Mutating a minibinder against an archaeal histidine kinase

The target is a histidine kinase from Archaea, and the sequence here may be just one domain of it. The site is a helix and the exposed edge of the neighboring beta sheet, plus the loop between them.

Target sequence: MLSSVFFNILKNAVRHNDKEDIEIDIAVTEDMGTVTVQIADNGPGIPDSQKEAVFGKGEQGLKSPGTGMGLYLVATLVTSYGGEVWIEDNDPEGAVFLVELPKAR

Starting binder, 83 residues: MSEEEILEEYIESEDNEKIKKIMKEVFKKLKKGEKPEVYIEGEDDKFVETILQNLEFLMLYVALLNPKKKKIKRMRFRYKRKQ

Predicted complex (target, then binder):
Amino acid sequence: MLSSVFFNILKNAVRHNDKEDIEIDIAVTEDMGTVTVQIADNGPGIPDSQKEAVFGKGEQGLKSPGTGMGLYLVATLVTSYGGEVWIEDNDPEGAVFLVELPKAR
Amino acid sequence: MSEEEILEEYIESEDNEKIKKIMKEVFKKLKKGEKPEVYIEGEDDKFVETILQNLEFLMLYVALLNPKKKKIKRMRFRYKRKQ
Repeated sequence: MLSSVFFNILKNAVRHNDKEDIEIDIAVTEDMGTVTVQIADNGPGIPDSQKEAVFGKGEQGLKSPGTGMGLYLVATLVTSYGGEVWIEDNDPEGAVFLVELPKAR
Repeated sequence: MSEEEILEEYIESEDNEKIKKIMKEVFKKLKKGEKPEVYIEGEDDKFVETILQNLEFLMLYVALLNPKKKKIKRMRFRYKRKQ
């Protein structure tokens, strides 16, 4: 199920990007109790007013290519694992999806 | 089995030879503490999505299976899409 979380984020980062030259930066940061995965793209980004709404069910979120529920599934699964997902702006343009999860022990 | 052997088996389990080759190159750089940079052109979005998922899993496994090393792993992936 964790594979579904990252697949839907990566799919969004590629399919929602309208650039000829696409850049994706992946960072994994490990701490004593958590792991954080950051997926940054150079696409159009997500307006602040929509950063929470994109994780909403279907018609309340961003139109996701190929599915109407991809990011909703991400939020649902991450929450079920005890984690958090959110979006920050990338510099100079694009979105950063951050997934923070407790380490499975 | 060593952490390196576990990751090598993961990489060798990949059936797509182009993806496997890229994974091996990324793993080599991660072992050296370098930031891998991957460049793809001439492929479609679905191939790119598949390899990104494999590379993300590789980075996650390296971070979780090697706690003595640097706690941050990074990579850059670039893809030139035909207009």

The binder lays its third helix against the target's helix and sheet, and pairs its second strand with the sheet's edge through backbone hydrogen bonds. All the complexes here are modeled, so structures and binding outcomes alike are predictions rather than measurements. Every mutation is in the binder, and each mutant is made from and compared with the best design so far, which I'll call the working design.

1. For F57A, F77R and R78Q together, the predicted result is a large loss of binding. In the starting design, binder Phe57 rests against target Ser3, Phe77 against target Ile24, and Arg78 forms a salt bridge with target Glu23. The mutant has no reliable docked arrangement. A charge beside hydrophobic Ile24 could be costly, but the three mutations can't be separated.

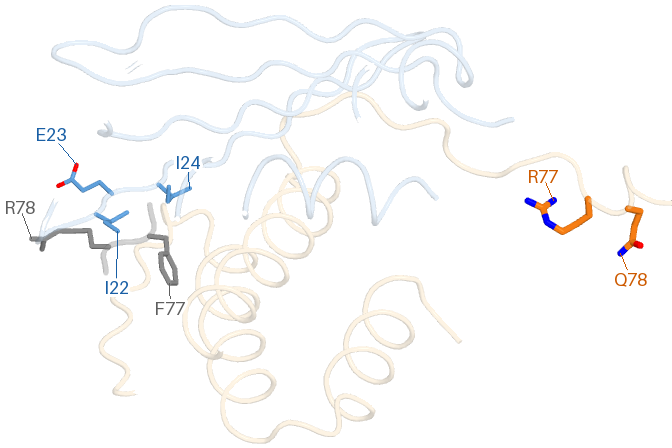
F77R and R78Q overlaid on the earlier design's pose near target Ile22, Glu23 and Ile24, with old side chains gray, new ones orange and target residues blue. Throughout, dashed lines are the polar contacts of just the one model drawn; the discussion ignores those that don't recur across predictions.

2. I'd call K80W neutral for predicted binding. Binder Lys80 has a salt bridge with target Asp21, whereas tryptophan lies against target Glu20 and Asp21. Binder Arg78 picks up a bridge to Asp21 and Arg76 contacts target Glu23, which may compensate. The working design keeps lysine.

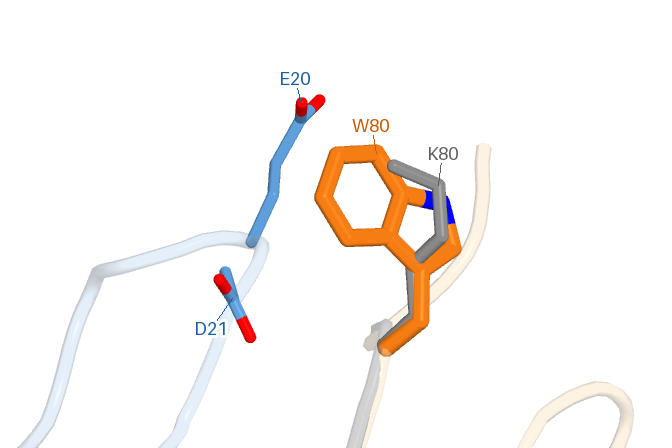
K80W beside target Glu20 and Asp21.

3. Judged against the working design, the Y79Q mutant's modeled hold is neither firmer nor looser. Like tyrosine, glutamine contacts target Ile22 and hydrogen-bonds to it backbone to backbone. That bond needs no particular side chain, so the ring seems dispensable. The mutation isn't kept.

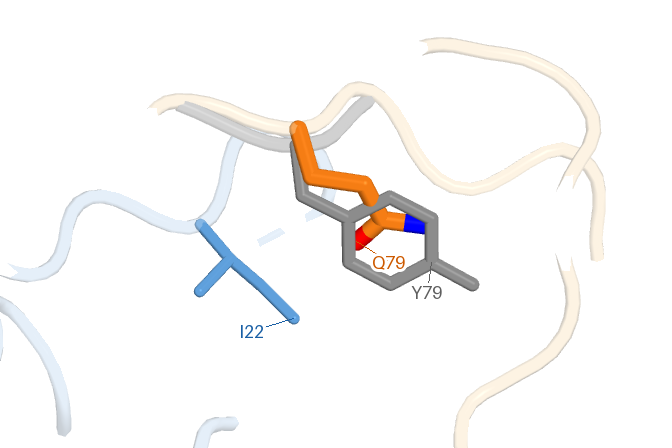
Y79Q beside target Ile22.

4. The R81Y mutant's engagement with the target is predicted to fade sharply. Binder Arg81, in the loop after the strand, hydrogen-bonds to the backbone of target Val14, Asn17, Lys19 and Glu20, and lies against Ile22. With tyrosine, no convincing complex emerges. Presumably a rigid ring can't replace a long, positive hydrogen-bond donor at the end of the target's helix.

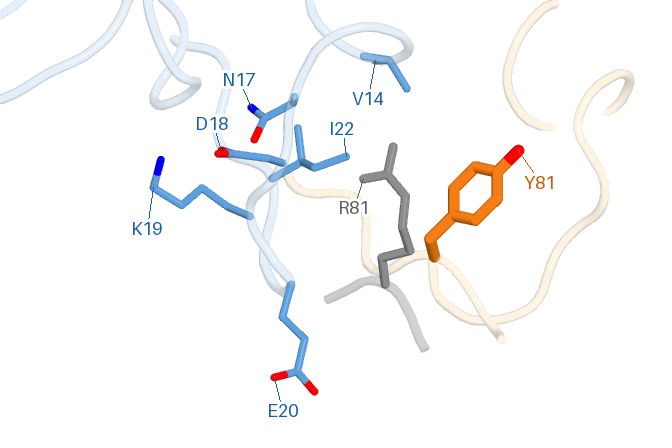
R81Y near target Val14, Asn17, Lys19, Glu20 and Ile22.

5. With F77L applied, predicted binding is greatly enhanced. Leucine keeps the backbone bond to target Ile24 but gives up phenylalanine's packing against it. Elsewhere, binder Lys35 gains a salt bridge with target Asp25, and Arg78 stops packing against target Glu23. These contacts hardly explain so large a gain, though a smaller hydrophobic side chain may let the strand settle better. This becomes the working design.

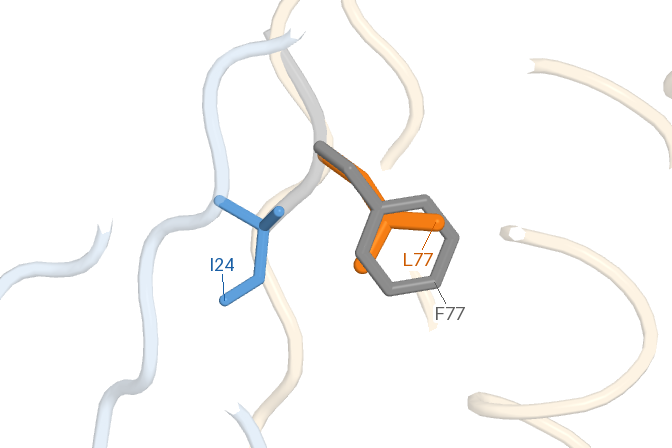
F77L beside target Ile24.

6. For L77Y, the computed result is a large loss. Binder Leu77 pairs with the backbone of target Ile24, while the tyrosine mutant can't be placed with confidence. Since phenylalanine does dock, I suspect the extra hydroxyl is a poor fit in a tight, nonpolar spot.

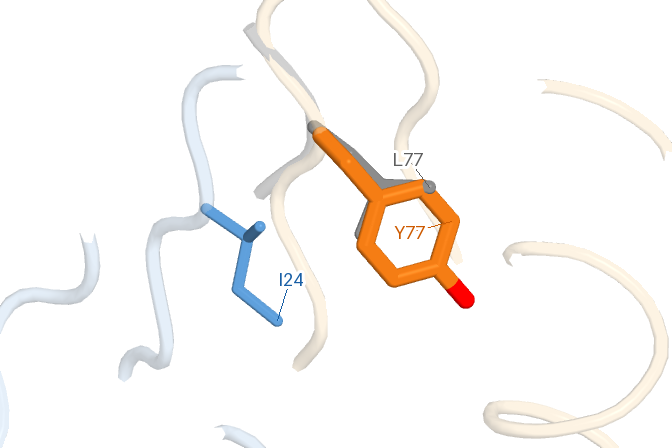
L77Y beside target Ile24.

7. I'd call A63G, I72V and L77I together a heavy loser for predicted binding. Binder Gly63 loses alanine's contact with target Val28, Val72 still meets target Thr29, and Ile77 keeps the Ile24 bond while adding contact with target Ile26. In the binder's helix, Glu49 leaves target Val14 and Gln53 loses its bond to target Ser3. Glycine may loosen the helix, or isoleucine's branching may shift the fit, but neither is isolated.

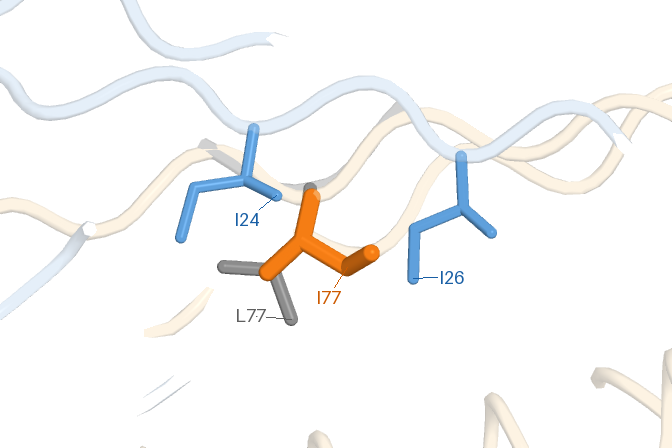
L77I beside target Ile24 and Ile26.

8. The K21R mutant's predicted hold is about as firm as the working design's. Binder position 21 is in the second helix and makes no consistent target contact with either residue. The swap also preserves charge, so little change makes sense. Lysine stays.

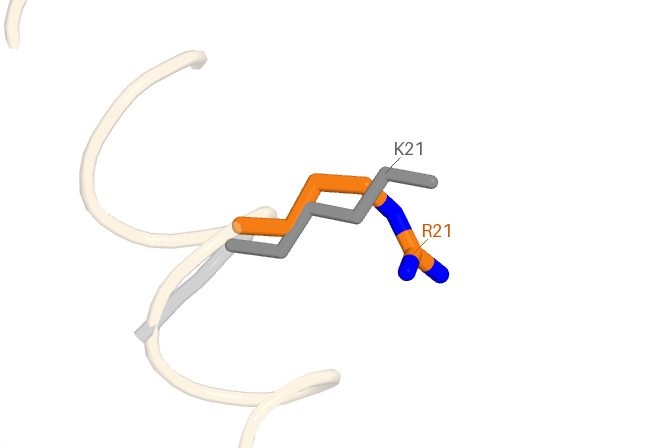
K21R, with no target residue close enough to draw.

9. With M59K, R76K and Q83H, engagement is expected to fall steeply. Binder Met59 normally covers target Ile26 and Val28, Arg76 pairs with target Asp25, and Gln83 only grazes target Glu20. The mutant finds no trustworthy pose. Putting lysine on a hydrophobic patch is my main suspect, though it isn't tested alone.

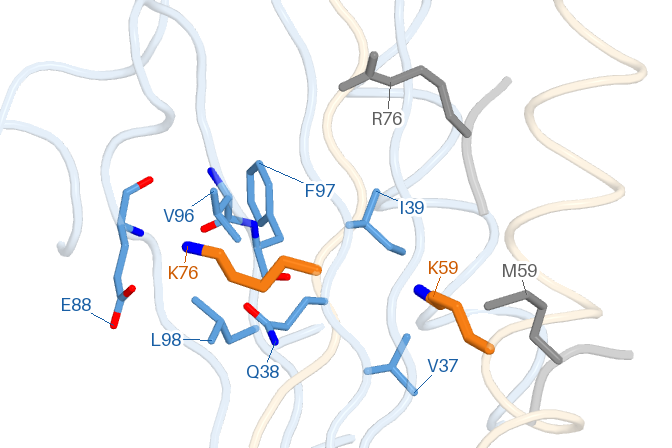
M59K and R76K overlaid on the earlier design's pose, with target residues including Val37, Ile39, Phe97 and Leu98.

10. With L64Y applied, modeled binding is reduced. Binder Leu64 just brushes target Glu30, and tyrosine just brushes target Arg105 instead. Binder Gln53 also loses its bond to target Ser3. The ring adds no substantial contact and may nudge the helix, although the contacts leave the cause unclear.

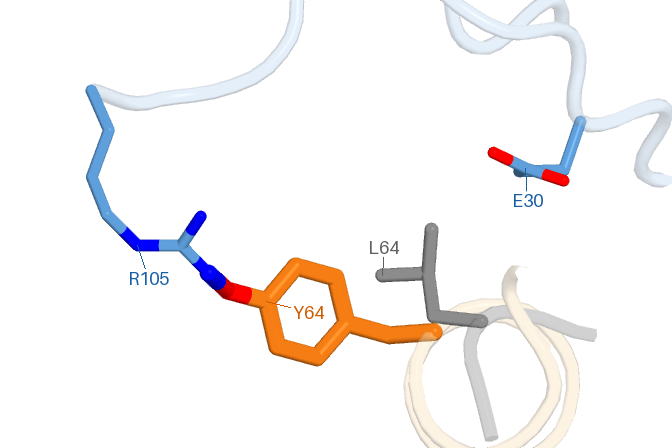
L64Y near target Glu30 and Arg105.

11. For R81K, the prediction is a loss relative to the working design. Lysine retains the bonds to the backbone of target Val14 and Asn17 and the contact with Ile22, but the backbone pairing with target Glu20 disappears. Charge alone seems insufficient. Arginine's longer reach and broad guanidinium group may hold this loop in a better position.

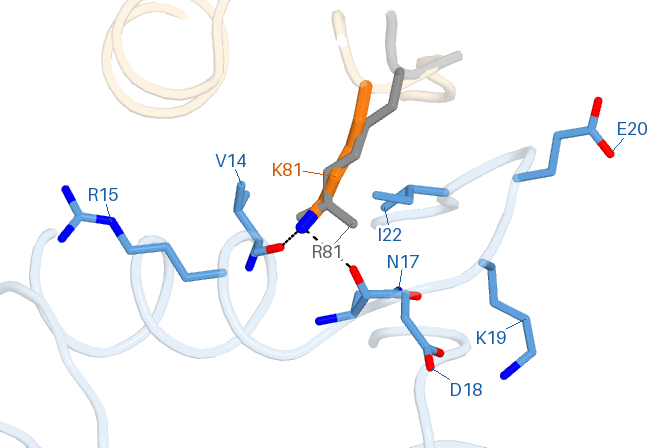
R81K near target Val14, Asn17, Glu20 and Ile22.

12. I'd call Q53A neutral in the prediction. Binder Gln53 bonds to the backbone of target Ser3 and lies against Phe7, while alanine only skims target Phe7 and Leu10. Binder Leu64 gains contact with target Lys103. The Ser3 bond looks expendable, so its loss alone probably doesn't explain mutants 7 and 10. Glutamine stays.

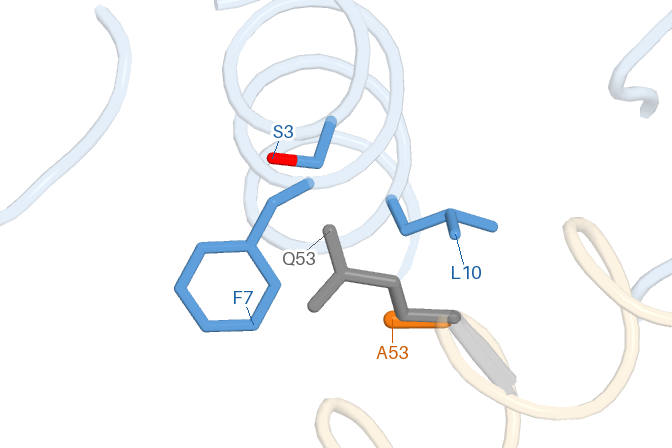
Q53A near target Ser3, Phe7 and Leu10.

13. With I72A, M75L and R81Q, the computed hold is far looser than the working design's. Binder Ala72 scarcely reaches target Thr29, and Leu75 keeps the backbone bond to target Ile26 but loses methionine's packing. Gln81 loses arginine's hydrogen bonds and only grazes target Glu20. Binder Asp45 and Glu49 both leave target Val14, and new contacts elsewhere don't make up the difference. This fits the other substitutions at 81, but all three mutations may contribute.

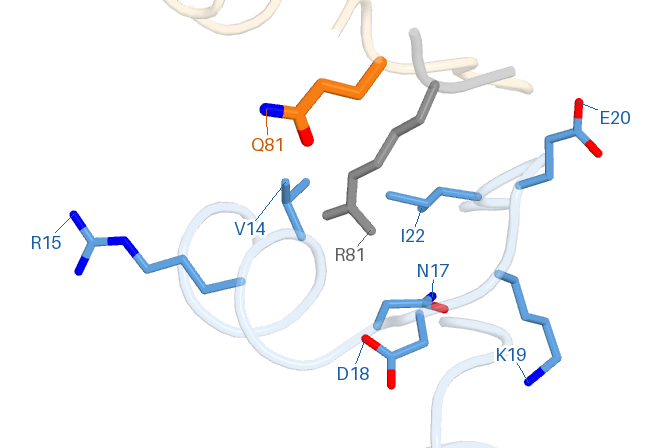
R81Q near target Val14, Asn17, Glu20 and Ile22.

14. With F57M, Y61K and K73L, engagement is predicted to strengthen. Binder Met57 touches target Ser3 as phenylalanine does, position 61 has no lasting contact either way, and Leu73 keeps lysine's backbone bond to target Val28. Binder Ala63 actually loses its packing on Val28. The contacts don't explain the gain, and no single mutation can take the credit. All three enter the working design.

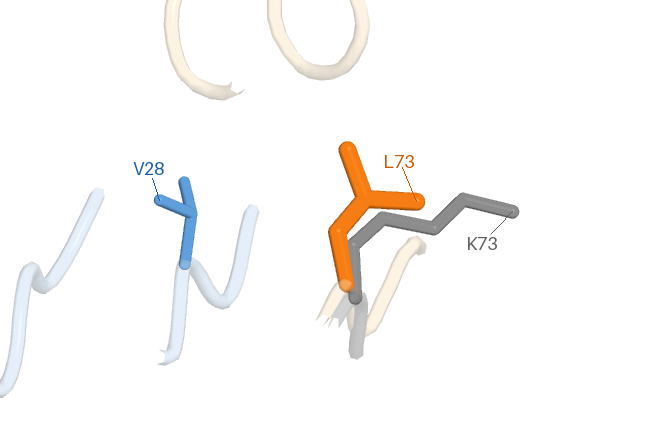
K73L beside target Val28.

15. With Q53A applied to this new background, predicted binding is maintained. Alanine still contacts target Phe7 but can't make the bond to target Ser3. That again suggests the bond matters little. The working design is unchanged.

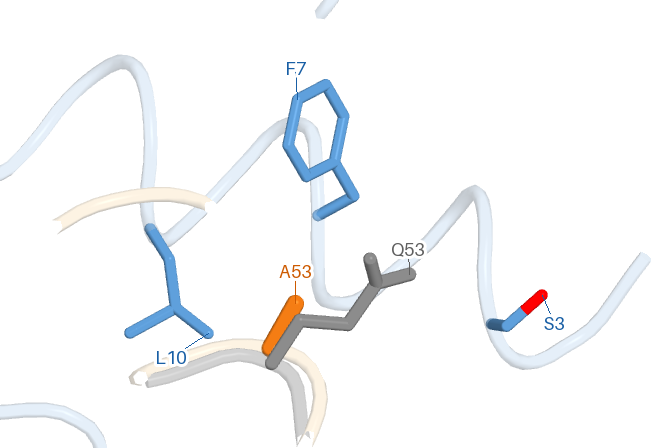
Q53A near target Ser3, Phe7 and Leu10.

16. For E56A, A63K and R78K, the modeled result is parity with the working design. Binder Ala56 keeps contact with target Phe6 but loses Ile26. Lys63 packs against target Val28 and Glu30, and Lys78 against target Glu23, where their predecessors make only glancing contact. Binder Met57 and Leu60 also reach Phe6, but Lys71 loses its backbone bond to target Glu30 and Lys80 its salt bridge to target Glu20. Gains and losses may cancel, and none of these mutations is kept.

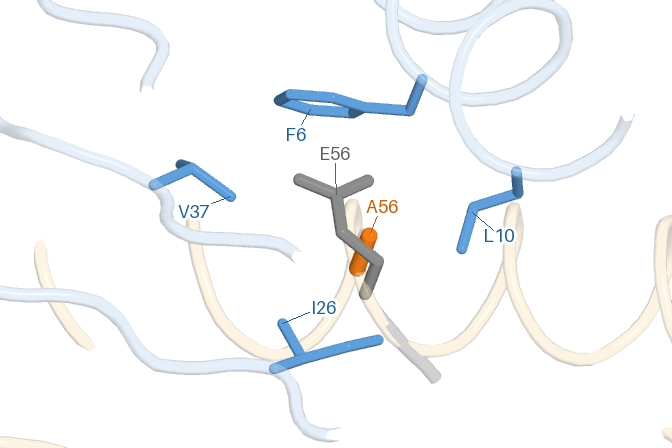
E56A near target Phe6, Leu10, Ile26 and Val37.

17. I'd call I72P neutral for expected binding. Proline sits against target Thr29, which isoleucine only brushes in the working design, while binder Lys71 loses its backbone bond to target Glu30. Proline often disrupts strands, so its tolerance suggests this end of the pairing is forgiving. It isn't carried forward.

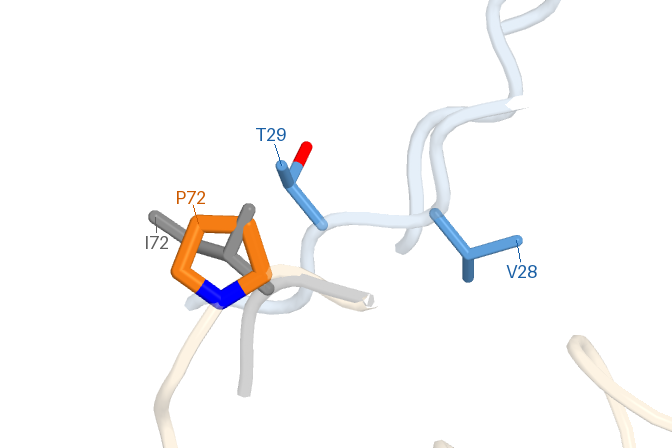
I72P beside target Val28 and Thr29.

The best design overall is mutant 14, carrying F57M, Y61K, K73L and F77L. Its predicted binding is far better than the starting design's, and its interface is modeled with confidence.

Final sequence: MSEEEILEEYIESEDNEKIKKIMKEVFKKLKKGEKPEVYIEGEDDKFVETILQNLEMLMLKVALLNPKKKKILRMRLRYKRKQ

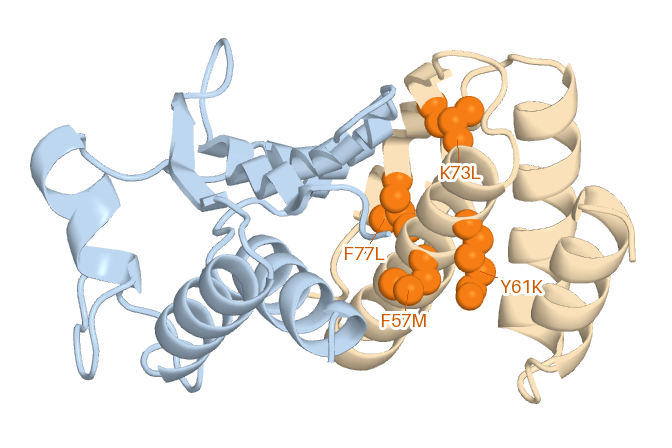
The final complex, with the target pale blue, the binder pale orange and the side chains that differ from the start as orange spheres.

For this target, the predictions favor a binder strand paired with the backbone of target Ile22, Ile24, Ile26 and Val28. The clearest side-chain preferences are leucine at binder 77, opposite target Ile24, and arginine at binder 81, reaching the backbone of target Val14 and Asn17. Avoid aromatics at either position, and even lysine falls short at 81.

The favored design also covers the target's hydrophobic face with binder Leu52, Met59, Leu60, Leu64 and Met75, and it is best to keep tyrosine out of 64 and probably charge out of 59. Salt bridges line the rim: binder Glu49 with target Arg15, binder Lys35 and Arg76 with target Asp25, and binder Lys80 with target Glu20 and Asp21. Most of these packing and charge contacts aren't tested singly. Met57, Lys61 and Leu73 are supported only as a set, while binder positions 21, 53, 72, 79 and 80 each tolerate a single mutation with little predicted effect.